# Fitting a minibinder to HigA

The binder covers a largely helical surface of killer suppression protein HigA from Verrucomicrobiaceae, where alanines and leucines lie among charged side chains. All structures and binding outcomes here are a model's predictions, with nothing measured in the laboratory.

Target sequence: MLVHFRNTKIEKEFSSEKELARAYGAEQGRILMRRVTELRAARCLAHLRLLPQLRAHELTGDRQGQISITVRHPHRLILLVAHEPEPHKADGGLDWEAVTEITIFEVVDYH

Starting 75-residue binder: QRRLSEYSLESVLAFMPLYQEYQRRKEASSSSGSSSDSEDYDDFGDYDYKNPAQAKYFQESFPYMREILERMRAQ

Folding the sequences together gives this model.
């Protein structure tokens, strides 16, 4: 998939494993780099469900429309759908097979 | 506007070592069970080599990444 970044700060942090390690620590940086590699190699958002350990799912409430994937506990990687308009199925749900562009939004501490 | 092929090339370069290691570990399912170092670890503990979904992920991602690389080289 095409991977965009929320802003230049995030883009710099994700520009290399070294920068990820500086921002998030060595272990989290390695995991984040792998997540980005997996996102880029996926043909669409639906492909992430083939990696069940990512636990890719839509968030609700104040984060409705955002996608969460697992990184090093207690953090999550938050993604936005980078399509306008967002692709929806006939029933109104997000069409995961049609999502081919995402934005890395933030790494969130669940703690 | 940023070149999609530039991001795709970076993805292929990062993906290939990951895919090669996945295949090596999947193929090493035979007879390495006496390893005493239980360095079970998150960097490759994320993958379940018995899960056909993960195999499908790599089976579909590899030709996609390879095709992108070939198109960049063909010029």
């Amino acid at each position: 998939m095409l991977v965009h970044f929320r802003n230049t700060k995030i883009e710099k942090e994700f520009s290399s494993e070294k920068e990820l390690a500086r921002a998030y620590g060595a272990e989290q940086g390695r995991i984040l780099m792998r997540r980005v590699t997996e996102l880029r190699a996926a043909r669409c958002l639906a492909h992430l469900r083939l990696l069940p350990q990512l636990r890719a799912h839509e968030l609700t409430g104040d984060r409705q429309g955002q996608i969460s994937i697992t990184v090093r506990h207690p953090h999550r990687l938050i993604l936005l759908v980078a399509h306008e308009p967002e692709p929806h199925k006939a029933d109104g749900g997000l069409d995961w097979e049609a999502v081919t562009e995402i934005t890395i939004f933030e790494v969130v501490d669940y703690h | 506007q940023r070149r999609l092929s530039e991001y795709s090339l970076e993805s292929v370069l990062a993906f290939m070592p990951l895919y090669q290691e996945y295949q090596r570990r999947k193929e090493a399912s035979s007879s390495s069970g006496s390893s005493s170092d239980s360095e079970d670890y998150d960097d490759f503990g994320d993958y379940d080599y018995k899960n056909p979904a993960q195999a499908k992920y790599f089976q579909e991602s590899f030709p996609y990444m390879r095709e992108i690389l070939e198109r960049m080289r063909a010029q």

Each trial makes swaps in the reference, the best binder so far.

## Trial 1

Problem: What does L4R do in the binder's first helix?

Solution: Predicted affinity decreases sharply. Leu4 has no steady target contact, yet with arginine there the model cannot place the binder reliably. The contacts do not explain this.

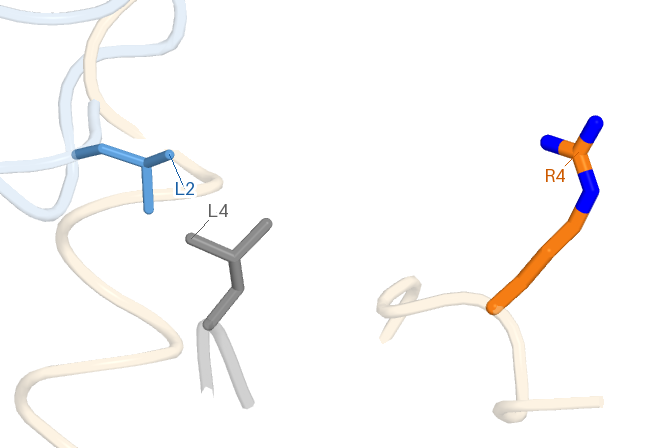
L4R overlaid on the reference pose near target Leu2, with the old side chain gray, the new one orange and the target blue. In every panel, a dashed line is a polar contact in that particular model; some don't hold up in repeat predictions, and the text doesn't count them.

## Trial 2

Problem: How do S11Y, D43W, A53I and M65G fare together?

Solution: They underperform badly in silico, leaving the pose uncertain. In the reference, Ser11, Ala53 and Met65 rest against target Arg40, Leu50 and Ala41 respectively, while Asp43 makes a backbone hydrogen bond to target Arg34. The larger side chains may crowd the interface, and glycine may weaken helix 3.

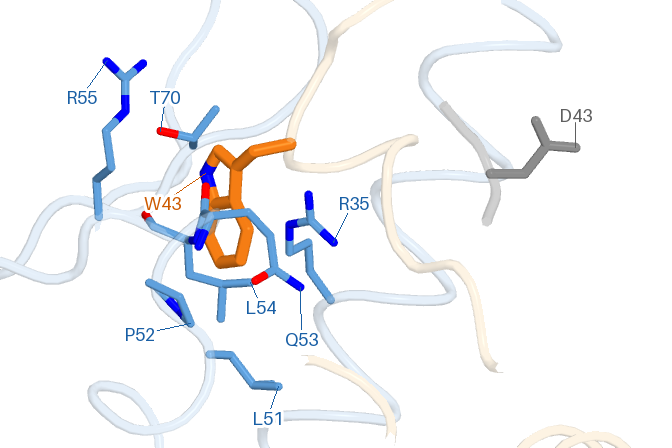
D43W overlaid on the reference pose, with target Arg35, Gln53 and Arg55.

## Trial 3

Problem: What follows from L4M, D42K, Y47H and E60R?

Solution: Computed binding goes far down, and no dependable pose emerges. Leu4 and Asp42 lack steady contacts, but the loop residue Tyr47 lies against target Arg34 and Leu51 and hydrogen-bonds to Glu38, while binder Glu60 bonds to target His47. Disturbing these contacts, or adding positive charge near an arginine-rich surface, could be responsible.

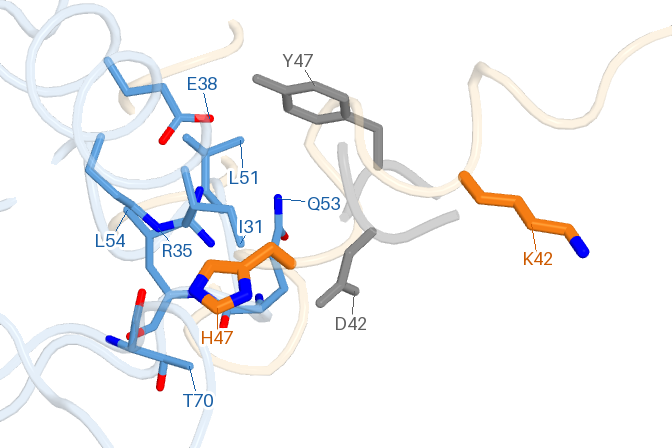
Y47H and D42K overlaid on the reference pose, with target Arg35, Glu38 and Leu51.

## Trial 4

Problem: Does P63E in helix 3 change anything?

Solution: Predicted affinity increases greatly, making this the new reference. Pro63 has no steady contact, and Glu63 only grazes target Arg43. Removing proline probably steadies the helix that carries much of the interface, and a negative charge near arginine may also help.

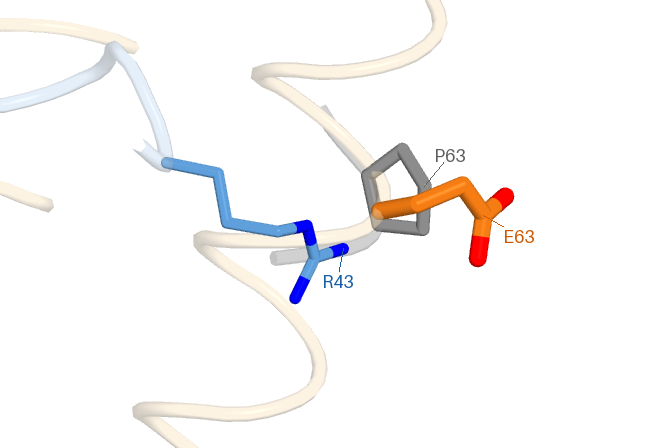
P63E beside target Arg43.

## Trial 5

Problem: What happens with L18M, F44L, G45H and Y57N?

Solution: The variant is far less likely to bind, by the model, and cannot be placed with confidence. Reference Tyr57 hydrogen-bonds to the backbone of target Glu38 and nestles against Ala42, Leu50 and Leu51, a patch asparagine is probably too small to cover. However, binder Leu18, Phe44 and Gly45 also touch the target, so the cause is not isolated.

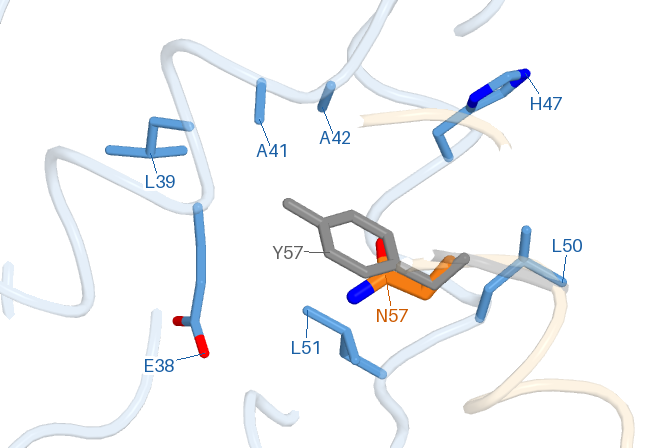
Y57N overlaid on the reference pose, with target Glu38, Ala42, Leu50 and Leu51.

## Trial 6

Problem: How does Q54R in helix 3 compare?

Solution: It underperforms by a wide margin in silico. Arginine keeps glutamine's hydrogen bond to target Gln53, but binder Tyr47 loses its bond to target Glu38. Binder Asp43 trades its backbone bond for salt bridges with target Arg34 and Arg35, while approaching the like-charged Glu38. This rearrangement seems to cost more than it gains.

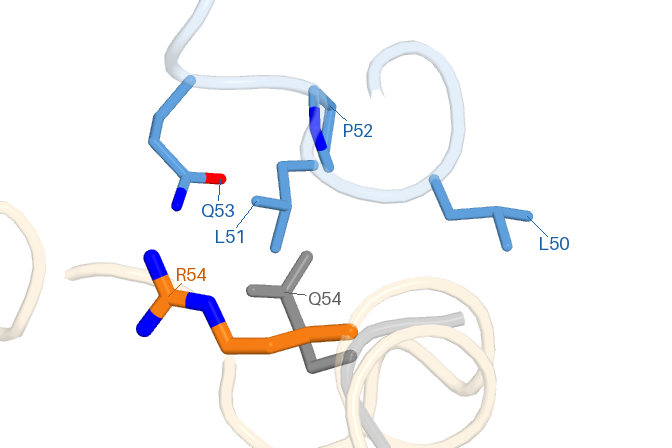
Q54R with target Leu50, Leu51, Pro52 and Gln53.

## Trial 7

Problem: What is the effect of F15A in helix 1?

Solution: Computed binding goes down steeply. Phe15 covers target Ala41, and with alanine in its place the binder finds no reliable pose. A small hydrophobic target residue apparently needs a large partner here to fill the space above it.

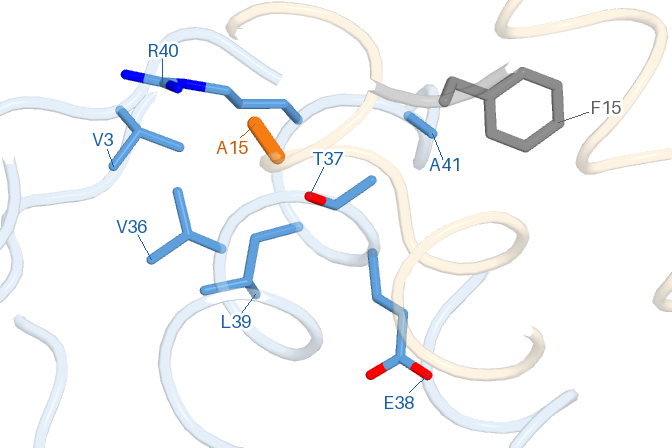
F15A overlaid on the reference pose, with target Thr37, Arg40 and Ala41.

## Trial 8

Problem: What does Y7Q do in the same helix?

Solution: Predicted affinity is about unchanged, so the reference stays. Glutamine loses tyrosine's hydrogen bond to the backbone of target Met1, but keeps the one to Val3 and still touches Leu2 and Arg40. The ring appears dispensable.

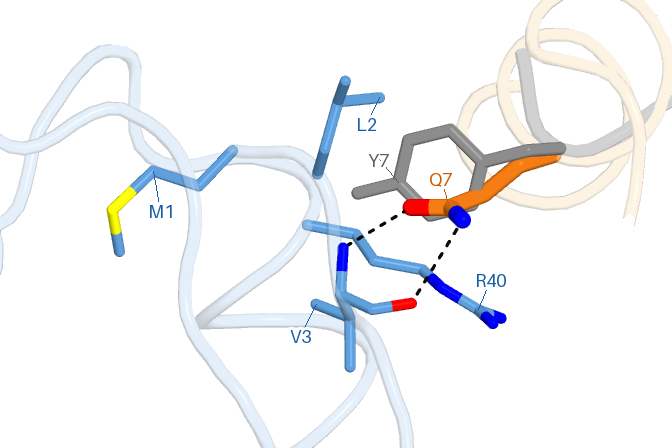
Y7Q with target Met1, Leu2, Val3 and Arg40.

## Trial 9

Problem: How does the binder respond to L4A, A14Q, D43P and E63M?

Solution: It becomes less likely to bind, by the model. Gln14 adds a hydrogen bond to target Arg40, and Pro43 retains the backbone bond to target Arg34. However, Ala4 loses most of leucine's contact with target Leu2, and Met63 removes a negative charge near target Arg43. These losses may outweigh the gain.

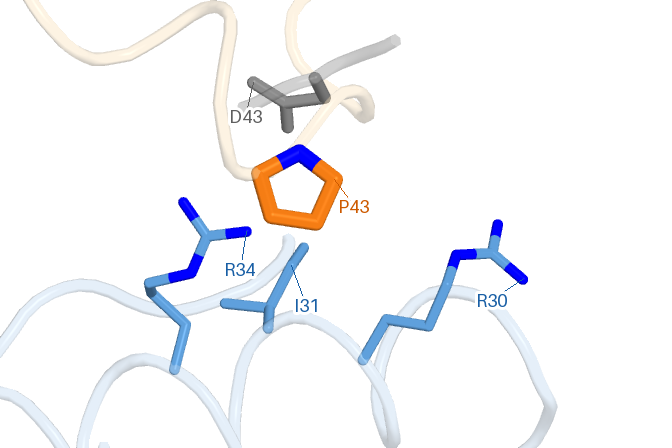
D43P with target Arg30, Ile31 and Arg34.

## Trial 10

Problem: What comes of K26R, K50G, E60A and R66L?

Solution: Computed binding stays roughly level, and the swaps are not kept. Binder positions 26, 50 and 66 have no steady contact before or after. Ala60 only brushes target His47, which Glu60 leans against, suggesting that glutamate is not essential there.

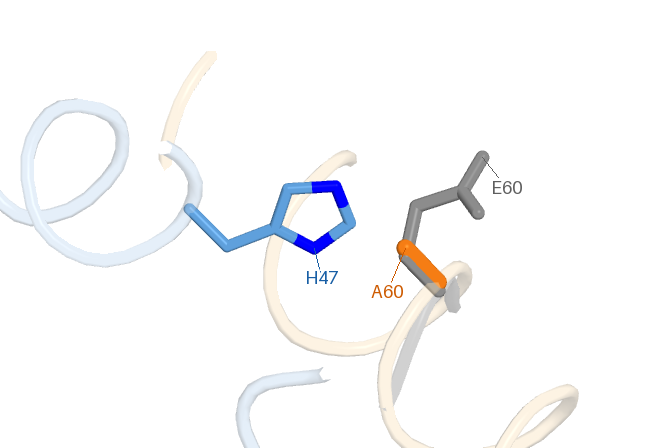
E60A beside target His47.

## Trial 11

Problem: Where do F15Y, Q54E, E60Y and Y64H lead?

Solution: Predicted affinity decreases greatly, and the pose becomes doubtful. Reference Phe15 and Tyr64 both cover target Ala41, with the tyrosine extending over Ala42 and Arg43. More polar rings may suit these alanines poorly, though the swaps facing target Gln53 and His47 could also contribute.

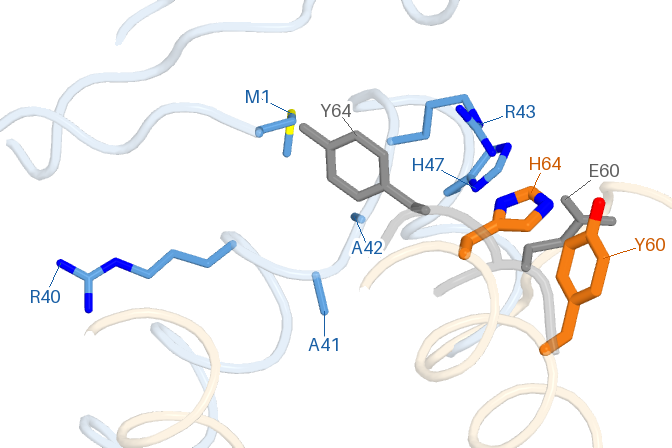
Y64H and E60Y overlaid on the reference pose, with target Ala41, Ala42, Arg43 and His47.

## Trial 12

Problem: What happens with Y7Q, D42R, Q54T and E60L?

Solution: The variant outperforms the reference in silico and replaces it. Gln7 keeps the hydrogen bond to the backbone of target Val3, and position 42 still lacks a steady contact. Thr54 gives up the bond to target Gln53 and skims Leu50 and Leu51. Leu60 takes over the contact with target His47, perhaps offering the ring a better nonpolar partner, but no swap can be credited alone.

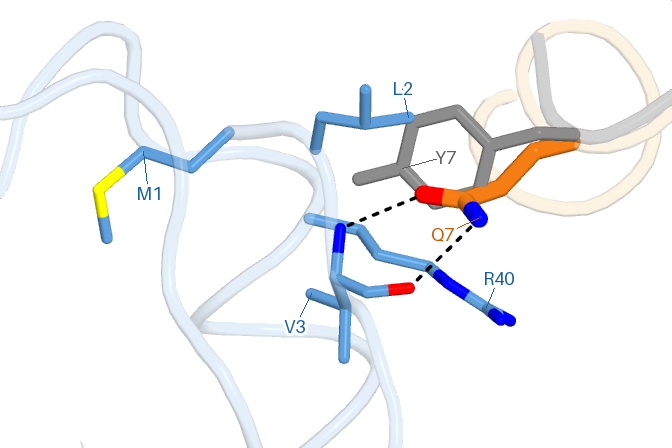
Y7Q with target Met1, Leu2, Val3 and Arg40.

## Trial 13

Problem: Does M65Q in helix 3 make a difference?

Solution: The model finds binding about as likely, and Met65 stays. Glutamine still sits against target Ala41 and adds a hydrogen bond to its backbone, but binder Ser61 loses its own bond there. The changes may cancel.

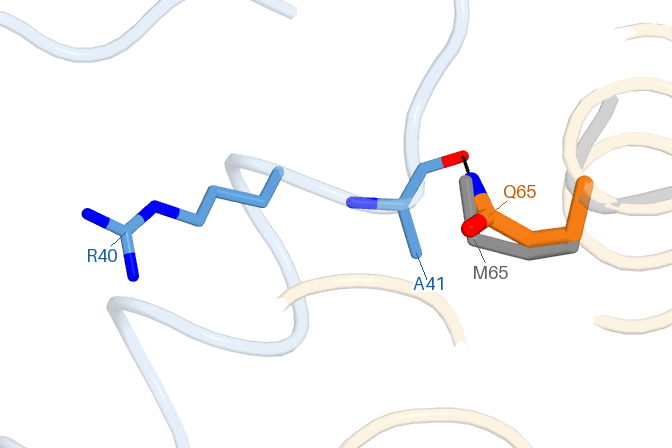
M65Q with target Arg40 and Ala41.

## Trial 14

Problem: How does L18R in helix 1 fare?

Solution: Computed binding goes down heavily. Leu18 lies along target Arg34, whereas Arg18 finds no steady partner. Binder Gln7, Ala14 and Phe15 also lose interactions with target Val3, Thr37 and Ala41. Repulsion between the arginines plausibly displaces the helix.

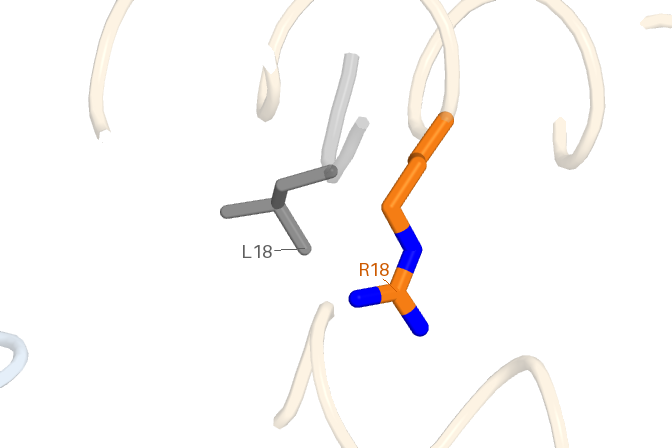
L18R, with the old binder overlaid on the new pose and no target residue near enough to draw.

## Trial 15

Problem: What do S11F, F15L, Y57M and Y64H do together?

Solution: They underperform severely in silico, without a trustworthy pose. Reference Phe15, Tyr57 and Tyr64 together cover target Ala41, Ala42, Leu50 and Leu51. Their replacements may leave gaps, while Phe11 may crowd target Arg40 where serine fits.

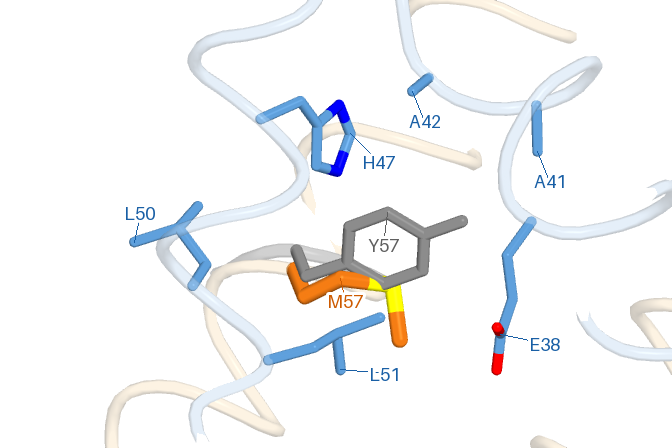
Y57M with target Glu38, His47, Leu50 and Leu51.

## Trial 16

Problem: What results from S11G, A14G, Y49V and K56A?

Solution: Predicted affinity hardly moves, so the reference stands. Binder positions 11, 14 and 56 loosen their contacts with target Arg40, Thr37 and Leu50, and position 49 has no steady partner either way. Those contacts may be minor, or a new one between binder Asp43 and target Arg30 may compensate.

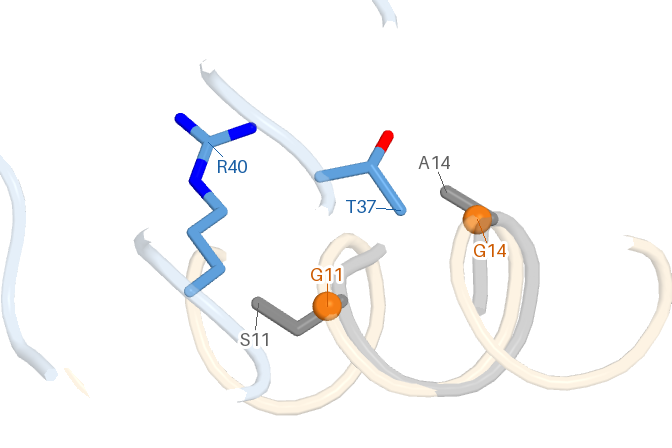
A14G and S11G with target Thr37 and Arg40.

## What does HigA want from a binder?

The best design carries P63E from trial 4 and Y7Q, D42R, Q54T and E60L from trial 12. It far outperforms the start in silico, with a confidently predicted interface.

Final sequence: QRRLSEQSLESVLAFMPLYQEYQRRKEASSSSGSSSDSEDYRDFGDYDYKNPATAKYFQLSFEYMREILERMRAQ

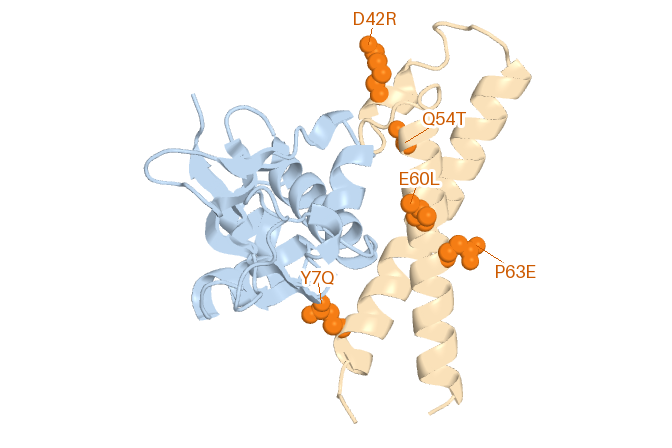
The final complex, with the target pale blue, the binder pale orange and side chains changed from the start as orange spheres.

The predictions favor large aromatic side chains over the target's alanines and leucines: Phe15 and Tyr64 on target Ala41, and Tyr47 and Tyr57 on target Leu51, both hydrogen-bonding to Glu38. They also favor nonpolar Leu18 against target Arg34. Of these, only Phe15 and Leu18 are tested singly.

Around this core, the best design pairs binder Asp46 and Glu67 with target Arg35 and Arg43 in salt bridges, while binder Gln7 and Ser61 hydrogen-bond to the target's backbone. The model prefers glutamate to proline at binder position 63 and tolerates some variety at 7, 60 and 65. It disfavors arginine at 18 or 54, alanine at 15, and combinations that replace the core aromatics.